Designing a nanobody against a TonB-dependent receptor

A glutamate stands out on this target's strands, forming an acidic patch with two others beside a stretch of aromatic and polar side chains. The target is a TonB-dependent receptor domain-containing protein from Enterobacteriaceae. All structures and outcomes here come from a structural model, and are plausible predictions that no experiment has checked.

Target sequence: MATEMELGWKWHSVNDNHMAEITLYQIDSKDVQGYVGVIGYQALSNMGDSRSRGIEYLWKSKLTPNHSISLGGMFNQSEFTSGEHKNKRPAYTPSYSSLISWEGLYGKEQKWSSRIAVRFNGPFYFNEQNNLEQGHYTVVDASISWHPTKQYELSIYAKNIGDALYRTYAFGNKAQLGNPREIGVQGSINF

Starting nanobody: EVQLVESGGGQVETGGSLRLSCQASGSTLFIQFMAWFRQRPGKEREFVATIDTFDHATTYGSSVKGRFTISRDNAKSTVYLQMNSLKPEDTAVYYCYAKTHRGHSWGQGTQVTVSS

Modelled complex:
Amino acid sequence: MATEMELGWKWHSVNDNHMAEITLYQIDSKDVQGYVGVIGYQALSNMGDSRSRGIEYLWKSKLTPNHSISLGGMFNQSEFTSGEHKNKRPAYTPSYSSLISWEGLYGKEQKWSSRIAVRFNGPFYFNEQNNLEQGHYTVVDASISWHPTKQYELSIYAKNIGDALYRTYAFGNKAQLGNPREIGVQGSINF
Amino acid sequence: EVQLVESGGGQVETGGSLRLSCQASGSTLFIQFMAWFRQRPGKEREFVATIDTFDHATTYGSSVKGRFTISRDNAKSTVYLQMNSLKPEDTAVYYCYAKTHRGHSWGQGTQVTVSS
Repeated sequence: MATEMELGWKWHSVNDNHMAEITLYQIDSKDVQGYVGVIGYQALSNMGDSRSRGIEYLWKSKLTPNHSISLGGMFNQSEFTSGEHKNKRPAYTPSYSSLISWEGLYGKEQKWSSRIAVRFNGPFYFNEQNNLEQGHYTVVDASISWHPTKQYELSIYAKNIGDALYRTYAFGNKAQLGNPREIGVQGSINF
Repeated sequence: EVQLVESGGGQVETGGSLRLSCQASGSTLFIQFMAWFRQRPGKEREFVATIDTFDHATTYGSSVKGRFTISRDNAKSTVYLQMNSLKPEDTAVYYCYAKTHRGHSWGQGTQVTVSS
């Protein structure tokens, strides 16, 4: 069972080219369930009560007819308020996270486009003991696309351009990593 | 808040296949990963598979590894579970799960029944 309090603001420009949202929240939860164990044998366990509070934000803008930006993210303070893990931070709960993206259209008849996305991920723990941690990491993706006609699209992309090394899961001395840098091409045909 | 709606459950014979879908809506920007869990008759809810929202890294429960595949459609905020080579012991209510910084969200579940 959870009790939530929330205070939010929403704004839209008159022409709808810009919007922003900010939300403050606090959630008090009872009998929070968490996962314990090695990969492939995780079991669900009651971790006690918790409190989560923070700020969420979202901004989207068409800055010009050819350029758009999107920013979303949060800052979060979470802890168990009862049980074995009182005052510990719930596993897999970053203290902050943000995604910013930019899209552009270029060239004659806007047949070229580009996208850049930057993801900031704050530290989090892999367990409720808070003794195994992933630190902050940043991932940058980008692509350039060509649309010679409405029927065809050809893209060059790079994911995780900086080749950031981070763990998505860990237990004991075992870990799973996020995807490394990938550079490729992709084509599509629309009928 | 994130809302999760499962679909694709049903009845199938041993050795058959089903594909489950989970559509996420609401504040989906903040979903860190999504997962499938199941609850077999008389058993506690157990982990099936997970997929990271950003890099799509996957992890599977040992009883389903090699038979089930979790995937994600970025454009639709939808996660799928392709279940192949189904066995009677896979009979369960399957639940979609999403982890956010606020906590977690569960779907209402979809029944999968594998007959002999």

Numbering is sequential along each chain, not by an antibody scheme. Changes are always in the nanobody, and each design is compared with the best design so far.

1. What happens when Arg102 changes to Asn? This CDR3 arginine forms salt bridges with the target's Glu4, Glu6 and Glu56 and rests against Tyr25 and Ile27. The modelled interaction gets much weaker, and no reliable binding arrangement emerges. Short, neutral asparagine probably cannot reach or balance the acidic patch.

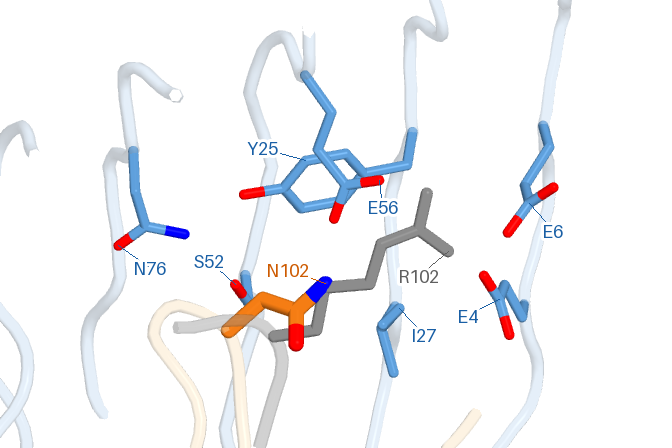
Arg102 to Asn near the target's Glu4, Glu6 and Glu56, with the old side chain gray, the new one orange and target residues blue. Throughout, dashed lines are the polar contacts of just the one model drawn; the discussion ignores those that don't recur across predictions.

2. How does the nanobody fare with Lys99 to Phe and His104 to Lys? In CDR3, Lys99 hydrogen-bonds to the target's Thr93, while His104 grazes Val32 and Gln33. Predicted binding is greatly reduced, leaving the docking uncertain. Phenylalanine cannot supply lysine's hydrogen bond, though either change could be responsible.

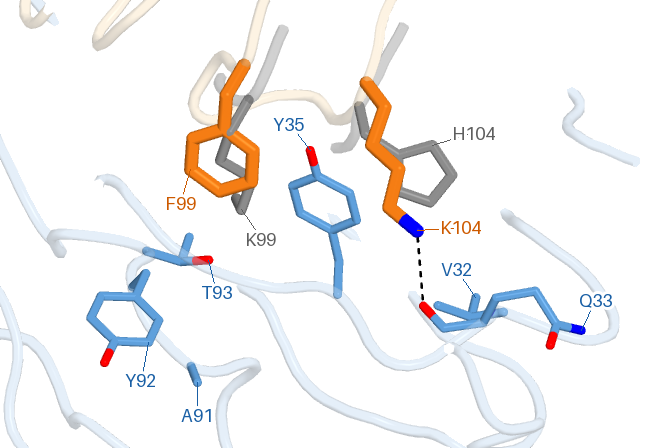
Lys99 to Phe and His104 to Lys, with the target's Val32, Gln33 and Thr93.

3. What about Thr53 to Ile? This CDR2 threonine has no lasting contact with the target. The change is predicted to be neutral. Isoleucine makes no steady contact either, which likely explains the indifference.

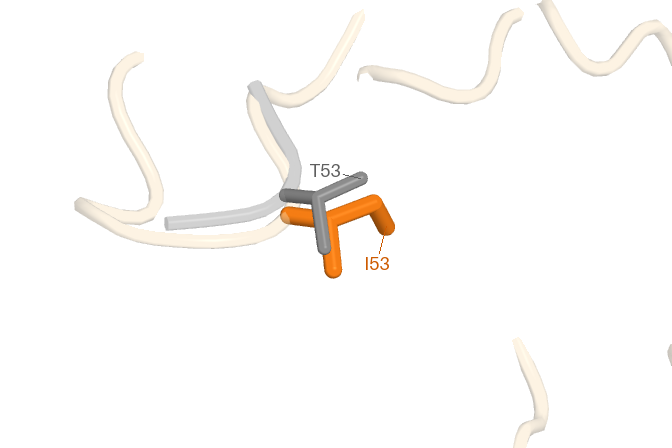
Thr53 to Ile, with no target residue close enough to draw.

4. What follows from Phe54 to Gln? The CDR2 ring lies against the target's Arg119. Predicted binding is essentially unchanged. Glutamine leans on the same arginine, suggesting that this contact does not need a ring.

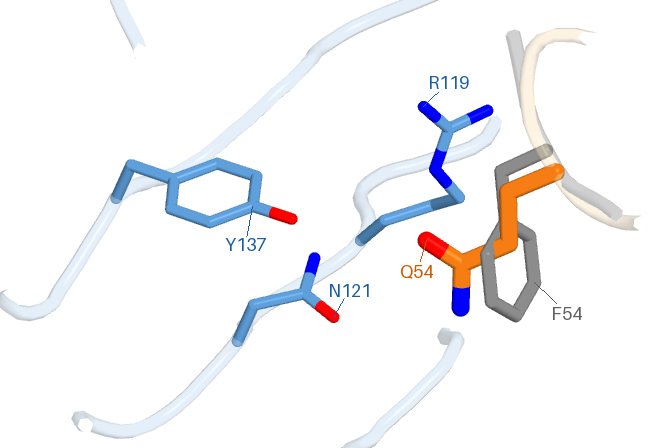
Phe54 to Gln beside the target's Arg119, Asn121 and Tyr137.

5. What does Phe33 to Met do? In CDR1, Phe33 only brushes the target's Tyr92. This design is a far poorer predicted binder, and the model cannot place it reliably. So light a contact does not explain the loss; perhaps the ring supports the nanobody's own loops.

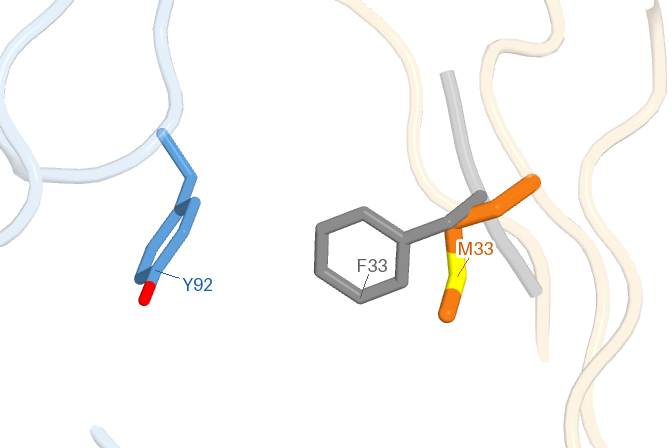
Phe33 to Met beside the target's Tyr92.

6. What comes of Thr59 to Ser with Lys99 to Gly? Thr59 in CDR2 hydrogen-bonds to the target's Gln176, and Lys99 to Thr93. The pair is predicted to be strongly deleterious, with no dependable docking. Serine keeps a hydroxyl, whereas glycine removes the side chain and may loosen CDR3, so position 99 is the likelier, though unproven, cause.

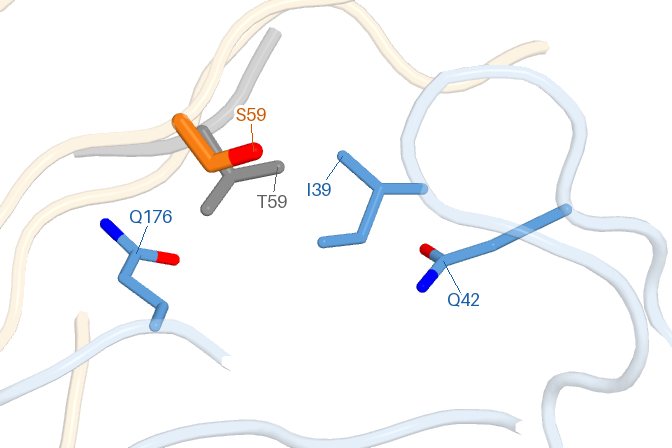
Thr59 to Ser near the target's Ile39, Gln42 and Gln176.

7. And Phe30 to Ile with His101 to Tyr? Phe30 in CDR1 covers the target's Glu56, Gly73 and Met74. His101 in CDR3 hydrogen-bonds to Tyr25 and Glu56, touches Met74 and Asn76, and bonds through its backbone to Ser52 and Asn76. The modelled interaction gets far weaker, and no convincing complex forms. Isoleucine may cover less surface, or tyrosine may crowd the site; the two effects cannot be separated.

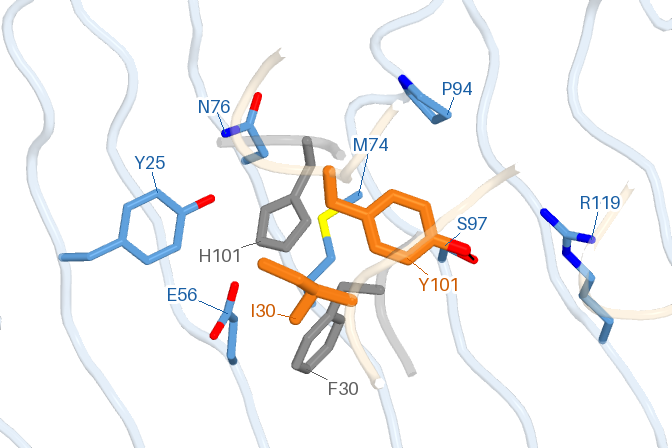
His101 to Tyr and Phe30 to Ile, with the target's Tyr25, Glu56, Met74 and Asn76.

8. How does Asp55 to Asn turn out? This CDR2 aspartate hydrogen-bonds to the target's Tyr166 and makes two backbone-involving bonds with Asn179. Predicted binding stays about the same. Asparagine keeps all but the bond to Asn179's backbone, so the charge seems dispensable. The starting nanobody remains the best design so far.

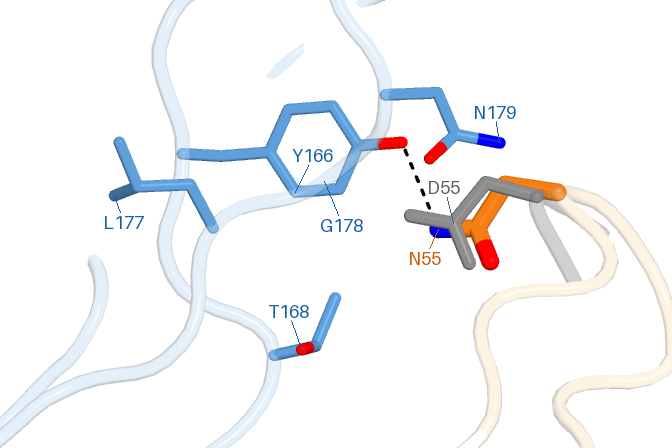
Asp55 to Asn beside the target's Tyr166 and Asn179.

9. What is the effect of Leu29 to Arg? This CDR1 leucine scarcely reaches the target's Leu58. Predicted binding is improved. Arginine hydrogen-bonds to the backbone of the target's Tyr57, probably because its long side chain can carry a donor to the strand. The change is carried forward.

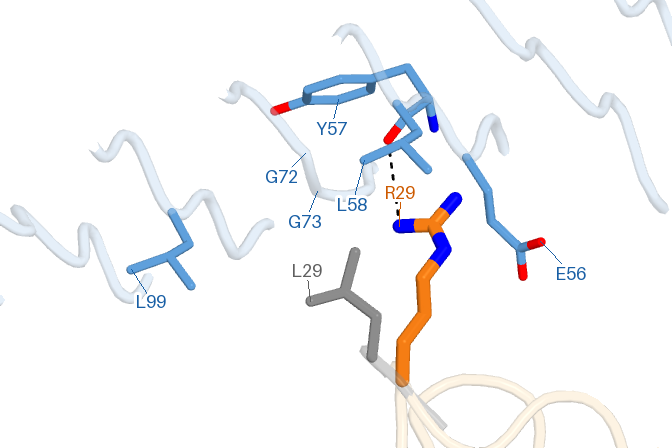
Leu29 to Arg near the target's Glu56, Tyr57 and Leu58.

10. What happens with Ala57 to Ile and His101 to Pro? Ala57 in CDR2 skims the target's Leu177 and Asn179, while His101 sits among Tyr25, Glu56, Met74 and Asn76 and hydrogen-bonds to Glu56. The modelled interaction gets stronger, and both changes are kept. Isoleucine settles against the target's Gln176, and the nanobody's Asp55 gains packing on Tyr166 and Gly178. Proline gives up Tyr25 and Glu56 but still touches Met74 and Asn76, and its backbone bonds to Ser78 as well as Ser52 and Asn76. A stiffer CDR3 or fuller CDR2 packing could explain the gain.

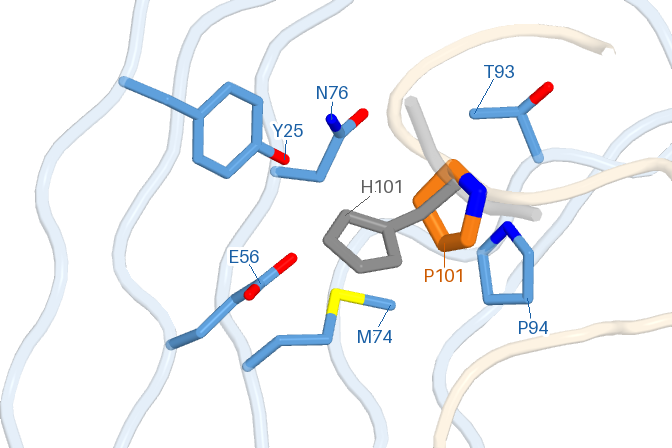
His101 to Pro among the target's Tyr25, Glu56, Met74 and Asn76.

11. What about Thr58 to Ala with His104 to Tyr? Thr58 in CDR2 now only grazes the target's Gln176, as His104 does Val32 and Gln33. The result is a better predicted binder and becomes the best design so far. Alanine makes no steady contact, while tyrosine packs on Val32 and Gln33 and hydrogen-bonds to Gln33's backbone. The nanobody's Phe37 and Trp106 gain contact with Leu44, although Trp106 leaves Tyr35 and Thr59 leaves Ile39. Tyrosine's longer reach is a plausible cause, but it is not tested alone.

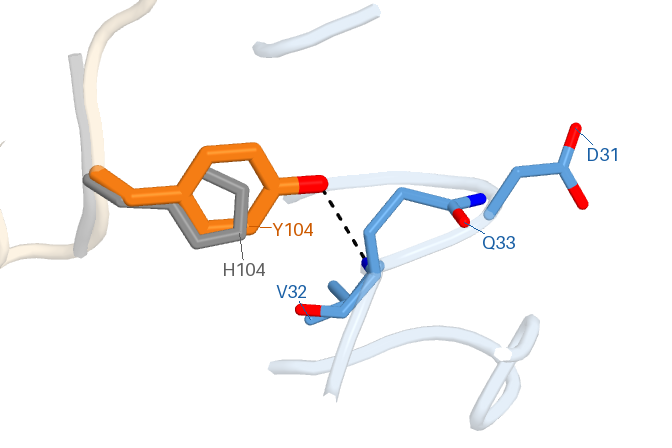
His104 to Tyr beside the target's Asp31, Val32 and Gln33.

12. How does Phe54 to Arg fare? The ring still rests on the target's Arg119. The change is predicted to be deleterious. Arginine keeps that contact and adds hydrogen bonds to the target's Asn121 and Tyr137, but the nanobody's Asp55 loses a bond to Asn179. Since neutral glutamine is tolerated in design 4, repulsion from Arg119 may outweigh the new bonds.

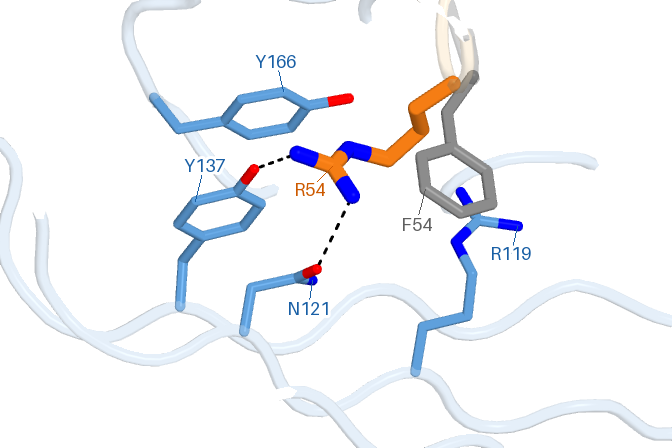
Phe54 to Arg near the target's Arg119, Asn121 and Tyr137.

13. What does Lys99 to Tyr bring? The lysine hydrogen-bonds to the target's Thr93. Predicted binding is sharply reduced. Tyrosine retains a bond to Thr93 and packs on Tyr92, while the nanobody's Asp55 loses its Tyr166 packing and a bond to Asn179. With phenylalanine and glycine also appearing in much weaker models, the position seems to need lysine's charge or slender shape, beyond just a hydrogen bond.

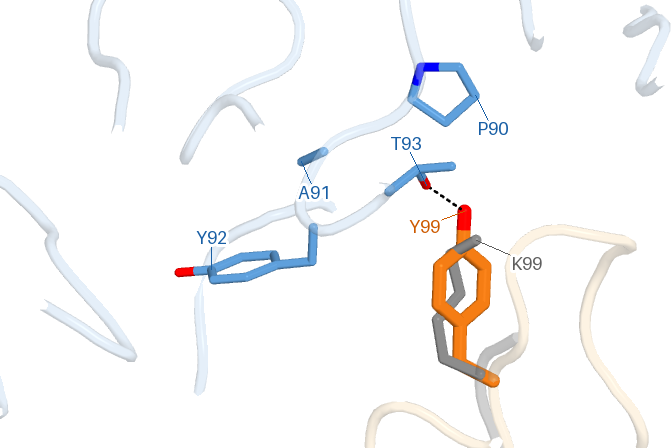
Lys99 to Tyr beside the target's Tyr92 and Thr93.

14. What follows from Asp52 to Glu with Tyr104 to Phe? Asp52 in CDR2 touches the target's Thr168, and Tyr104 lies on Val32 and Gln33, bonding to the latter's backbone. The modelled interaction gets weaker. Both replacements keep their packing, but the bond to Gln33 disappears and the nanobody's Ile57 leaves Gln176. The missing hydroxyl may matter, or the longer glutamate may displace CDR2.

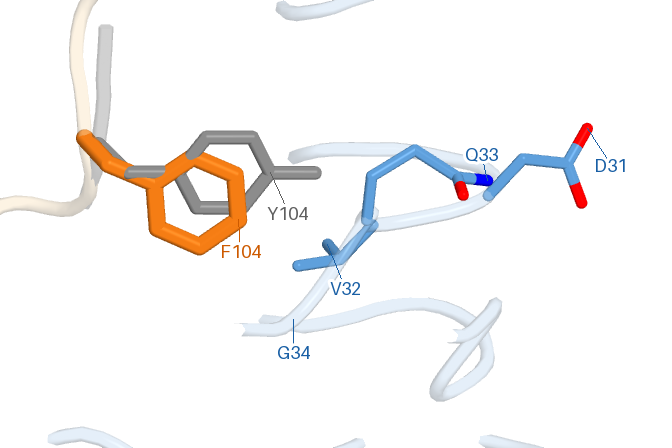
Tyr104 to Phe near the target's Val32, Gln33 and Gly34.

15. And Phe54 to Gln with Ile57 to Thr? These residues rest on the target's Arg119 and Gln176, respectively. This design is a poorer predicted binder. Both contacts persist, and glutamine hydrogen-bonds to Arg119 and threonine to Thr168, yet the nanobody's Asp55 loses its Tyr166 packing and a bond to Asn179. Glutamine alone is neutral on the starting nanobody, so suspicion falls on losing isoleucine's nonpolar bulk.

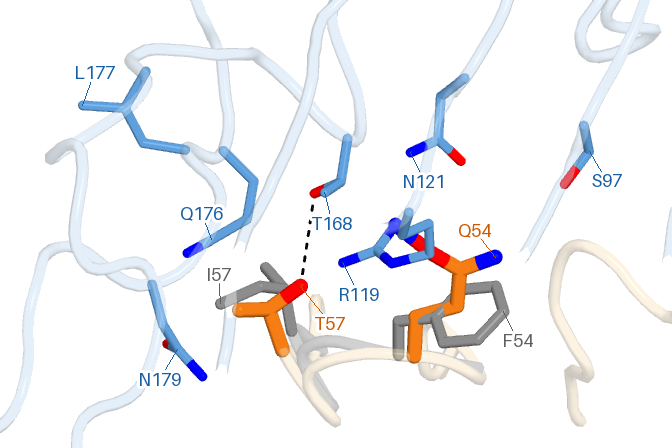
Ile57 to Thr and Phe54 to Gln, with the target's Arg119, Thr168 and Gln176.

16. What comes of Arg29 to Asn with Phe33 to His? Arg29 bonds to the backbone of the target's Tyr57, and Phe33 now packs on Tyr35 and Tyr92. Predicted binding is reduced. Asparagine makes no lasting contact, histidine only brushes Val38 and Tyr92, and the nanobody's Ser62 loses a bond to Tyr41. Shorter reach and poorer ring packing could each contribute.

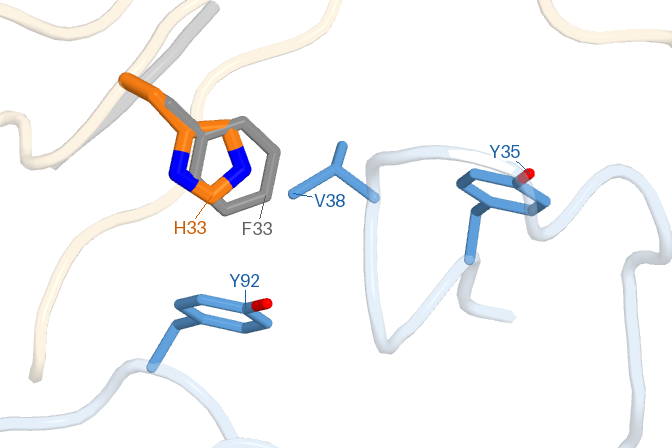
Phe33 to His near the target's Tyr35, Val38 and Tyr92.

The best overall is design 11, a far better predicted binder than the start, with a confidently modelled interface. It carries Leu29 to Arg, Ala57 to Ile, Thr58 to Ala, His101 to Pro and His104 to Tyr.

Final nanobody: EVQLVESGGGQVETGGSLRLSCQASGSTRFIQFMAWFRQRPGKEREFVATIDTFDHIATYGSSVKGRFTISRDNAKSTVYLQMNSLKPEDTAVYYCYAKTPRGYSWGQGTQVTVSS

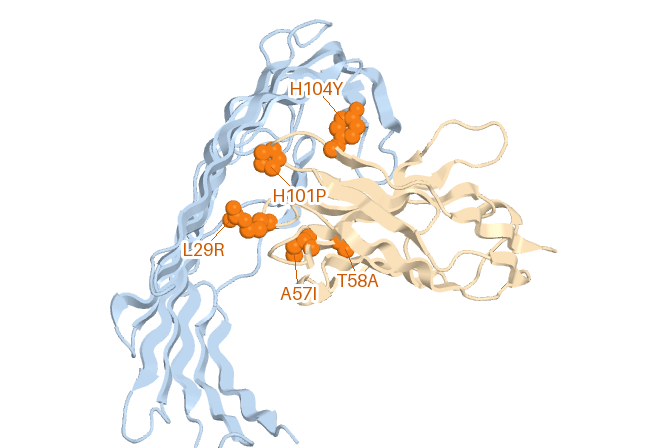
The final complex, with the target pale blue, the nanobody pale orange and the changed side chains as orange spheres.

What does this target want from a binder? The predictions favor a CDR3 with Arg102 in the target's acidic patch and Lys99 at Thr93. In CDR1 they favor a long donor at 29 reaching Tyr57's backbone and phenylalanine at 33 near Tyr92, with Phe30 retained over Gly73 and Met74. Compact Pro101, hydroxyl-bearing Tyr104 and nonpolar Ile57 also appear favorable, although each is tested only alongside another change. Position 55 accepts aspartate or asparagine at the target's Tyr166 and Asn179, and position 53 tolerates isoleucine.

The models argue against shortening and neutralizing Arg102, replacing Lys99 or Phe33, or putting a positive charge at 54 beside the target's Arg119. Extra hydrogen bonds do not ensure better predicted binding, especially when neighbouring contacts slip.